The starting design is a nanobody (VHH) modelled against a bacterial DUF302 domain-containing protein.

Target sequence: MRYGRTITLDGPFEHVQRDVRQALADQGFGVLTEIDVQATLKAKLDQDIEPYLILGACNPPLAHRALGVDRSVGLLLPCNVVVRGDGDRVIVEVIDPDTMVTLTGLDAMAPVAEEAGRRLDAALGSLVGPRHGAREK

Starting nanobody: QVQLVESGGGLVQSGDSLRLSCTASGRTSGIKYRGWYRQAPGKRRELVADISTKGYILYADSVKGRFTISRDNTKDTVYLQMNSLKPEDTAVYYCNALDRSTFRQYWGKGTQVTVSS

Computed backbone of the complex, before any changes:
């Protein structure tokens, strides 16, 4: 997937989504917005889907720098993180921050996008390992 | 699959310098980031510095201007030059590599840095 990164984790959904929030926090990202897509689709359409959370993750210093480059970049913020069930596994996906560079066309956005990408990759990397049951290769 | 070996730690006085080295071996082709974390007693492990394959560098605010990360790709080695050391820098320093294709992280065994006043 060219606009994001995906990992698959073993474990109960509720444990994994809490670990995702902590991994983001360890990298300076707080969850500012949250959409429970499963609950929303059930309530509005009476449709049953897997657990599906969209988390709006924000690192305030990075957001401040991004807005300093282009005030309109708020259309692309915060960084979305998807946590969704897949049977007895959980899929975690993160927006590729390079989309801020490609969609704005502004090279000045690249340092912010690179730092965001590094921190989000580290958050995903902290989840892939023995403590979360992720497969080792 | 990837092994990381640190060297260069030790006991020094406040204001001194140290240089840490981390050499990687094994299958390093997927590694996107190389860097250093540290853990002081009773604290969580924190990022100190890292460098991407494209040369982008990230420093913790607490070390900016005092520490410099660099790499020698011909030796698969990453260095951390630590200048103007403070007692607050006392920690075990771990080198780290992150494979972006698998998101696996690799860690060294750690090297102790102790800065006395």
């Amino acid at each position: 997937m060219r606009y994001g990164r995906t990992i698959t984790l073993d474990g109960p959904f509720e444990h994994v989504q809490r670990d995702v929030r902590q991994a983001l926090a360890d990298q300076g990202f707080g969850v500012l917005t949250e959409i429970d897509v499963q609950a929303t689709l059930k309530a509005k359409l009476d449709q049953d889907i897997e657990p599906y959370l969209i988390l709006g993750a924000c690192n305030p210093p990075l957001a401040h720098r991004a807005l300093g480059v282009d005030r309109s970049v708020g259309l692309l913020l915060p960084c979305n993180v998807v946590v969704r069930g897949d049977g007895d596994r959980v899929i975690v996906e993160v927006i590729d921050p390079d989309t801020m560079v490609t969609l704005t066309g502004l090279d000045a956005m690249a340092p912010v996008a690179e730092e965001a990408g590094r921190r989000l990759d580290a958050a995903l990397g902290s989840l892939v390992g023995p403590r979360h049951g992720a497969r080792e290769k | 699959q990837v092994q990381l070996v640190e060297s260069g730690g030790g006991l020094v006085q406040s204001g001194d310098s140290l240089r840490l080295s981390c050499t990687a071996s094994g299958r390093t082709s997927g590694i996107k980031y190389r860097g250093w974390y540290r853990q002081a007693p009773g604290k969580r492990r924190e990022l100190v510095a890292d460098i991407s394959t494209k040369g982008y560098i990230l420093y913790a605010d607490s070390v900016k201007g005092r520490f410099t990360i660099s790499r020698d790709n011909t030796k698969d080695t990453v260095y951390l030059q630590m200048n103007s050391l403070k007692p607050e820098d006392t920690a075990v320093y771990y080198c780290n590599a992150l494979d972006r294709s698998t998101f696996r992280q690799y860690w060294g065994k750690g090297t102790q840095v102790t800065v006395s006043s």

Residues are numbered sequentially along each chain, not by an antibody scheme. All structures and outcomes here come from computed predictions, and no affinity has been measured.

The nanobody sits along a target helix bearing E114, E115, R118, R119 and D121. Y33 in CDR1 rests on R118 and D121, and CDR2 residues D50, Y56 and L58 line the same helix. CDR3 places R100 and F103 between D121 and a target strand carrying R5 and I7, with Q105 against G125. Binder residues R44 and R104 form salt bridges with the target's D26 and E136. Each mutant is compared with the baseline, the best design so far, and a mutation is carried forward only if it improves on it.

True or false: the Y56N mutant is predicted to bind less tightly than the baseline. True, far less tightly. The binder's Y56 lies against the target's E114, and with asparagine there the complex has no reliable pose. The small amide probably cannot replace the broad surface of the ring.

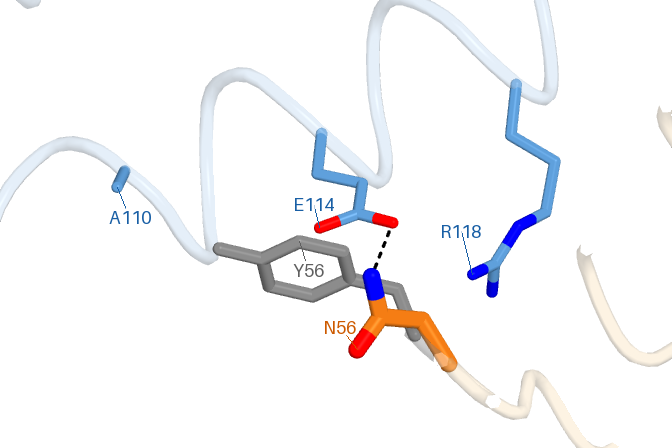
Y56N near target A110, E114 and R118, with the old side chain gray, the new one orange and target residues blue. The close-ups each come from a single predicted structure, whose polar contacts are dashed; a bond that most other predictions lack is treated as absent in the text.

Should we expect T102G to bind worse than the baseline? Yes, much worse. T102 in CDR3 only grazes the target's V128, so its contacts do not explain why the mutant has no dependable placement. Glycine may loosen the loop that presents the neighbouring F103.

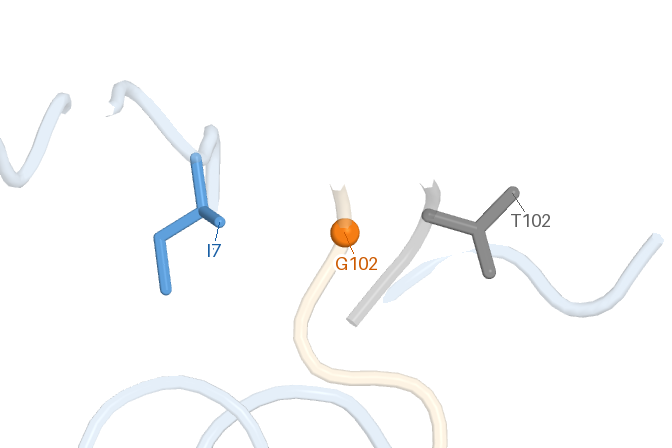
T102G laid onto the baseline pose, with target I7.

Does L58V outperform the baseline in predicted binding? No, it falls far short. The binder's L58 leans on the target's E115 and R119, whereas the valine mutant finds no convincing fit. Valine is shorter and branches next to the backbone, so it may meet these long side chains poorly.

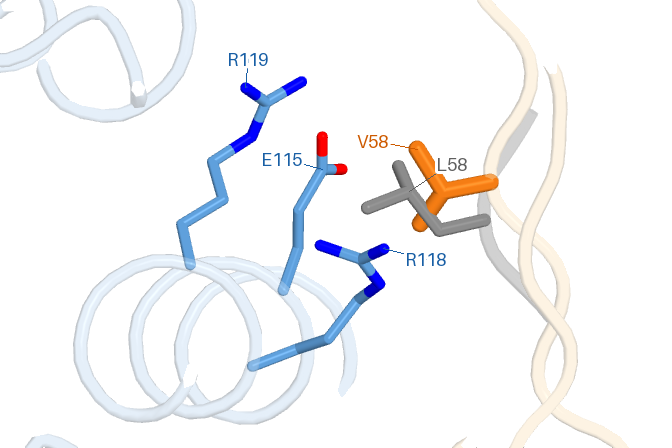
L58V with target E115, R118 and R119.

Does F103R leave predicted binding intact? No, it impairs it severely. The binder's F103 nestles among the target's R5, I7, D121, L124 and V128, and with arginine the pose becomes uncertain. A positive charge is probably unwelcome on this largely hydrophobic patch, especially beside R5.

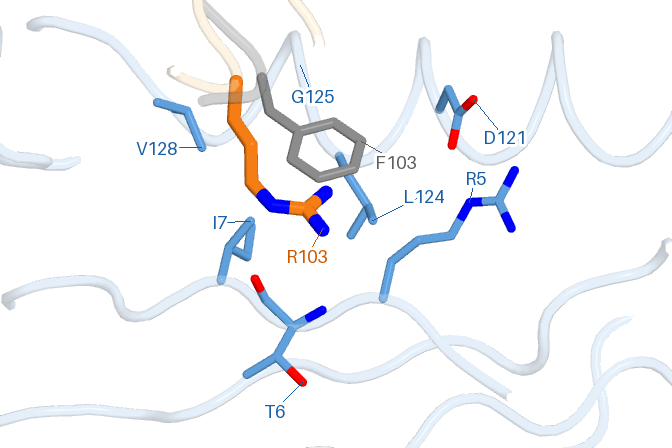
F103R laid onto the baseline pose, with target R5, I7, D121, L124 and V128.

Is R100T predicted to be the better binder? Yes, by a wide margin, and it becomes the baseline. R100 in CDR3 forms a salt bridge with the target's D121 but also sits near the positive R5. Threonine gives up both the attraction and the repulsion while still touching D121. Elsewhere, the binder's F103 gains contact with G125, and its K32 comes close to R5. The arginine's bulk and charge seem to cost more than its salt bridge is worth.

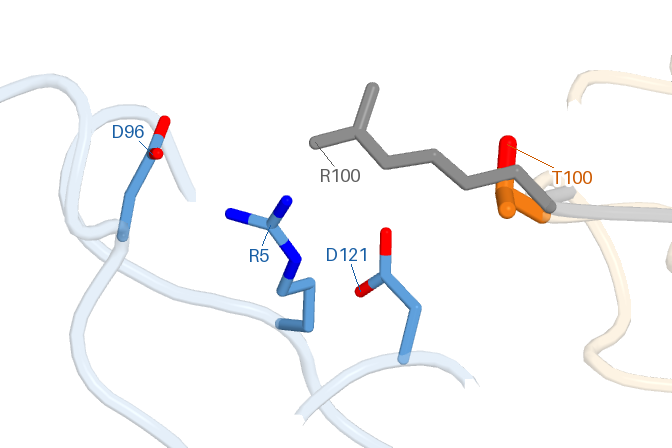
R100T with target R5, D96 and D121.

True or false: T100I would outperform the new baseline in predicted binding. True, and isoleucine is carried forward. Both side chains rest against the target's D121, and the binder's Q105 now loses its packing on G125, so the contacts offer no clear cause. Isoleucine may fill the space better while remaining uncharged.

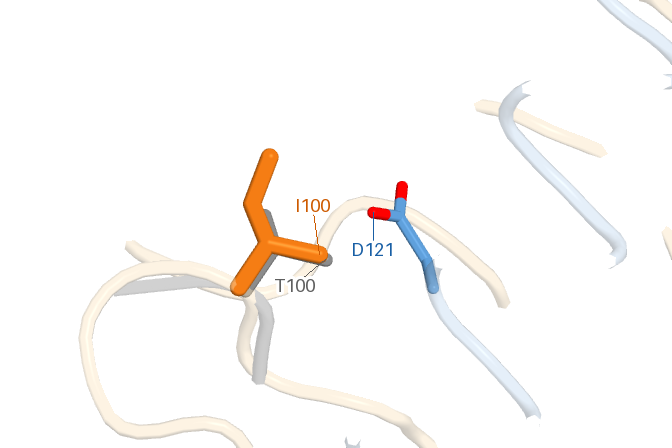
T100I with target D121.

True or false: Y33H is expected to bind less tightly than the baseline. True, and the drop is large. Like the binder's tyrosine, histidine lies against the target's R118 and D121 and hydrogen-bonds to D121. The visible loss is elsewhere, in a hydrogen bond from the binder's Y37 to R118. The smaller ring may support R118 less well, though the contacts explain little of so large a fall.

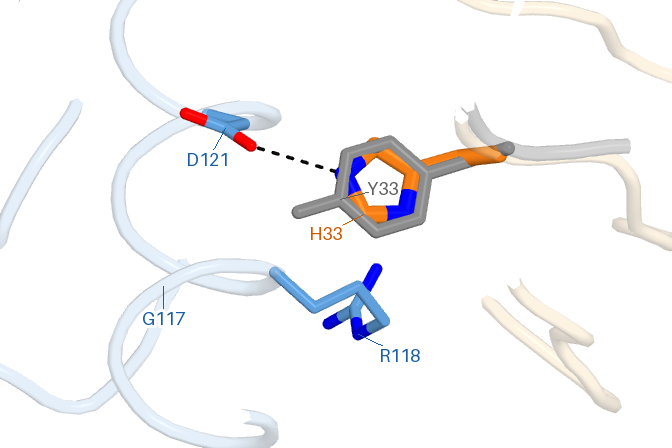
Y33H with target G117, R118 and D121.

In choosing what to keep, should we expect Y33R to bind worse than the baseline? Yes, far worse. The tyrosine's contacts with the target's R118 and D121 give way to a complex with no trustworthy pose. Arginine could in principle pair with D121, but it lacks the ring and would bring a like charge up to R118.

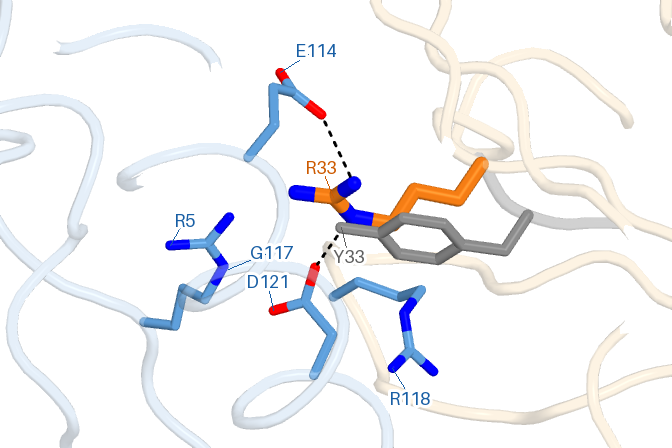
Y33R with target R5, E114, G117, R118 and D121.

Does L98H beat the baseline in modelled binding? No, it does much worse. L98 in CDR3 sits against the target's D121, and the histidine mutant cannot be placed with confidence. A stiff, polar ring may fit badly where leucine covers the helix surface.

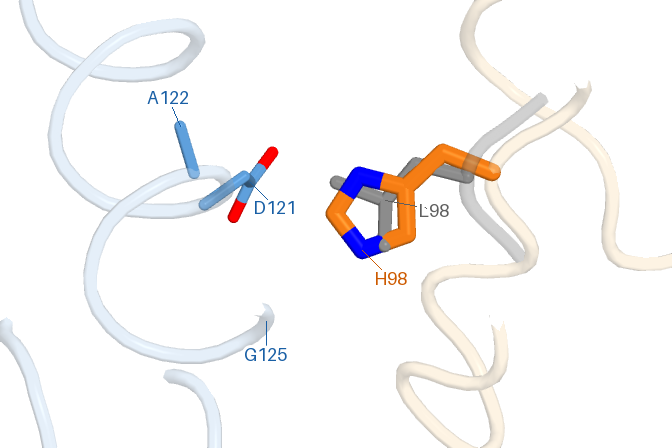
L98H with target D121, A122 and G125.

Does Q105N preserve predicted binding? Yes, and it improves it, so this mutant becomes the baseline. By this stage Q105 in CDR3 only brushes the target's G125 and S126. Asparagine, one methylene shorter, hydrogen-bonds to the backbone of G125, as glutamine does in the starting design. Glycine leaves its backbone accessible, and the shorter amide appears better placed to use it.

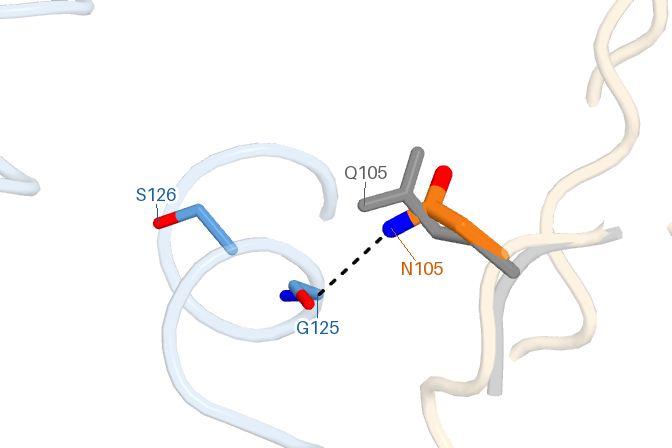
Q105N with target G125 and S126.

Is Y33E predicted to be a better binder than this baseline? No, it is predicted to be far worse. The binder's Y33 now hydrogen-bonds to the backbone of the target's R118 as well as to D121, and packs against both. Glutamate yields no settled pose. Its charge might suit R118, but it would probably repel D121, and it offers no aromatic face.

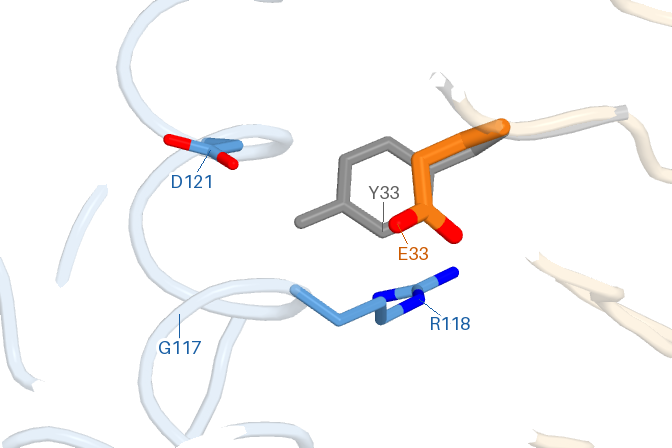
Y33E laid onto the baseline pose, with target G117, R118 and D121.

True or false: F103Y would outperform the baseline in predicted binding. False, the two roughly tie, and the binder keeps F103. Tyrosine holds the contacts with the target's I7, D121, L124 and G125, trades R5 for V128, and adds a hydrogen bond to D121. The ring seems to be what matters, and the new bond may only repay the cost of taking a hydroxyl out of water.

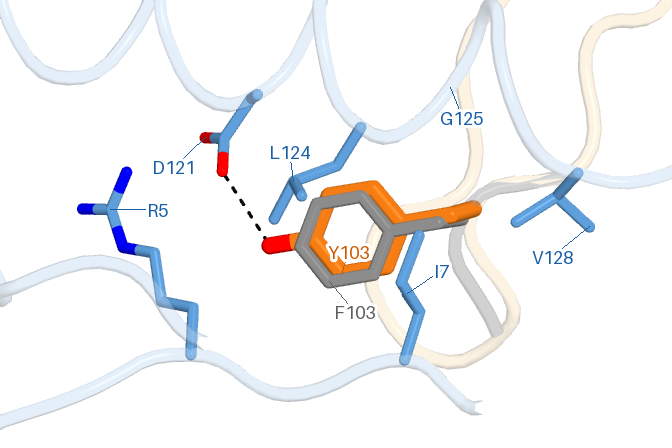
F103Y with target R5, I7, D121, L124, G125 and V128.

True or false: D50E is predicted to bind less tightly than the baseline. True, it is weaker. Aspartate and glutamate at this CDR2 position both touch the target's R118 and form a salt bridge with it, so the contacts do not separate them. The extra methylene may crowd the arginine or strain the pairing.

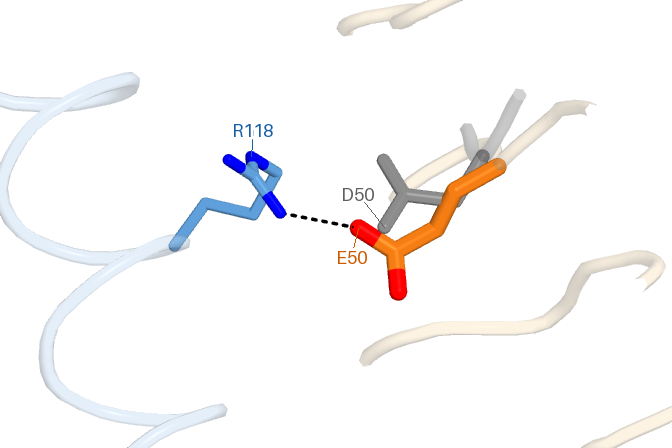
D50E with target R118.

Should D50S be expected to bind worse than the baseline? No, about the same, and D50 stays. Serine replaces the salt bridge to the target's R118 with a hydrogen bond and still packs against it, while the binder's L58 loses touch with R118. Taken with the glutamate result, this suggests that a short polar side chain matters more here than a negative charge.

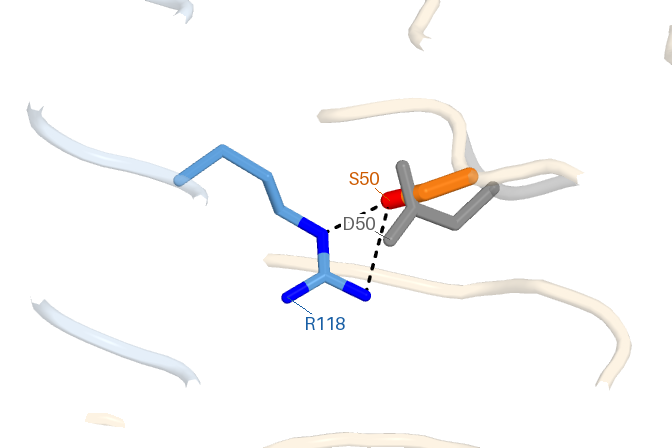
D50S with target R118.

Does L58I outperform the baseline in predicted binding? No, it underperforms. The binder's L58 now rests on the target's R118, and isoleucine keeps that contact and adds E115, so touching more of the target does not ensure a gain. Isoleucine shares valine's branch next to the backbone, which hints that leucine's shape suits this position better.

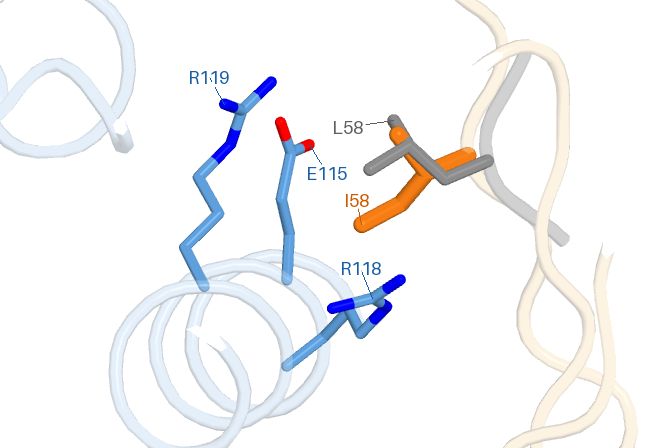
L58I with target E115, R118 and R119.

Does Y33I leave modelled binding intact? No, it greatly weakens it. Isoleucine cannot make the tyrosine's hydrogen bonds to the target's D121 and the R118 backbone, and no reliable pose emerges. Hydrophobic bulk alone appears insufficient at this binder position.

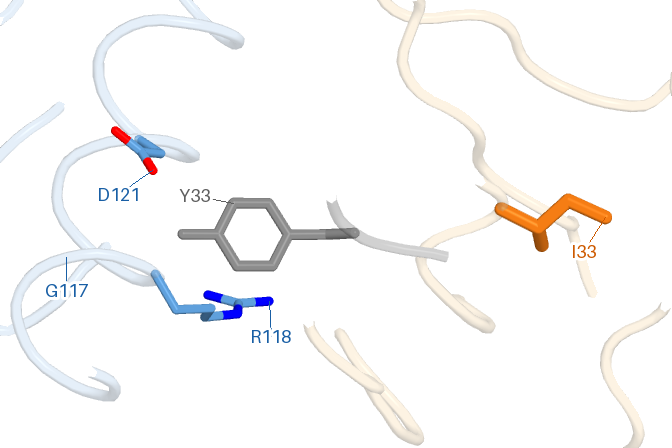
Y33I laid onto the baseline pose, with target G117, R118 and D121.

With N105 now in the binder, is Y33R predicted to be better than the baseline? No, it is again far worse. This time the arginine does find a pose, forming salt bridges with the target's E114 and D121. However, it gives up the tyrosine's bond to the R118 backbone and presses its positive charge against R118 itself. The salt bridges apparently cannot make up for that repulsion and the missing ring.

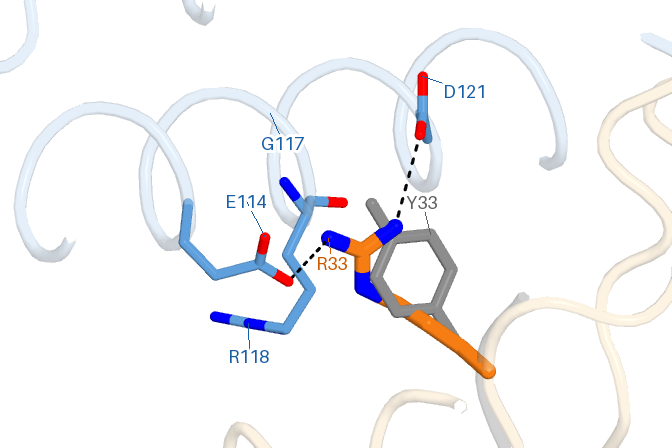
Y33R with target E114, G117, R118 and D121.

The best design overall carries R100I, reached by way of threonine, and Q105N. It is predicted to bind far better than the starting nanobody, and its interface is modelled with confidence.

Final nanobody: QVQLVESGGGLVQSGDSLRLSCTASGRTSGIKYRGWYRQAPGKRRELVADISTKGYILYADSVKGRFTISRDNTKDTVYLQMNSLKPEDTAVYYCNALDISTFRNYWGKGTQVTVSS

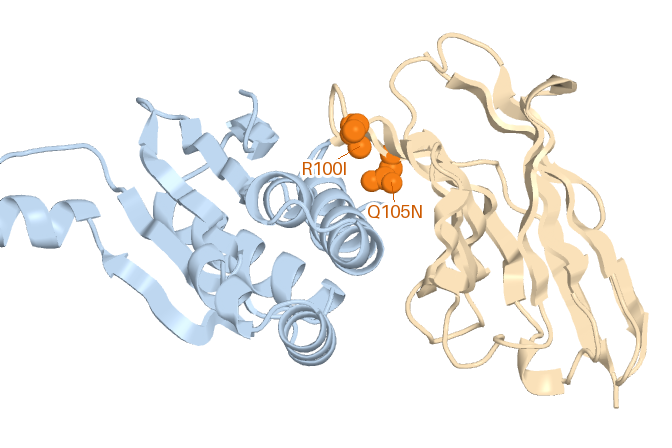
The whole final complex, with the target pale blue, the binder pale orange and the side chains that differ from the start as orange spheres.

The predictions favor a binder that closely covers the target's R118 and D121. Tyrosine at binder position 33 is central, offering both a ring and a hydroxyl, and histidine, arginine, glutamate and isoleucine all do far worse. Around R118, the models prefer a short polar residue at 50, either aspartate or serine, and leucine at 58. Y56 covers E114, while the binder's L47, K54 and R44 add untested contacts with R118, E114 and D26, respectively.

In CDR3, the predictions favor leucine at 98 and an uncharged residue at 100, with isoleucine the best of those tried, both against D121. They also favor phenylalanine or tyrosine at 103 over the target's I7 and L124, and asparagine at 105 for the G125 backbone. They argue against arginine at 33, 100 or 103, where the target's own arginines are close, and against asparagine at 56, histidine at 98, glycine at 102, glutamate at 50, and valine or isoleucine at 58. Even on this heavily charged surface, modelled binding appears to depend more on side chains that fit than on extra salt bridges.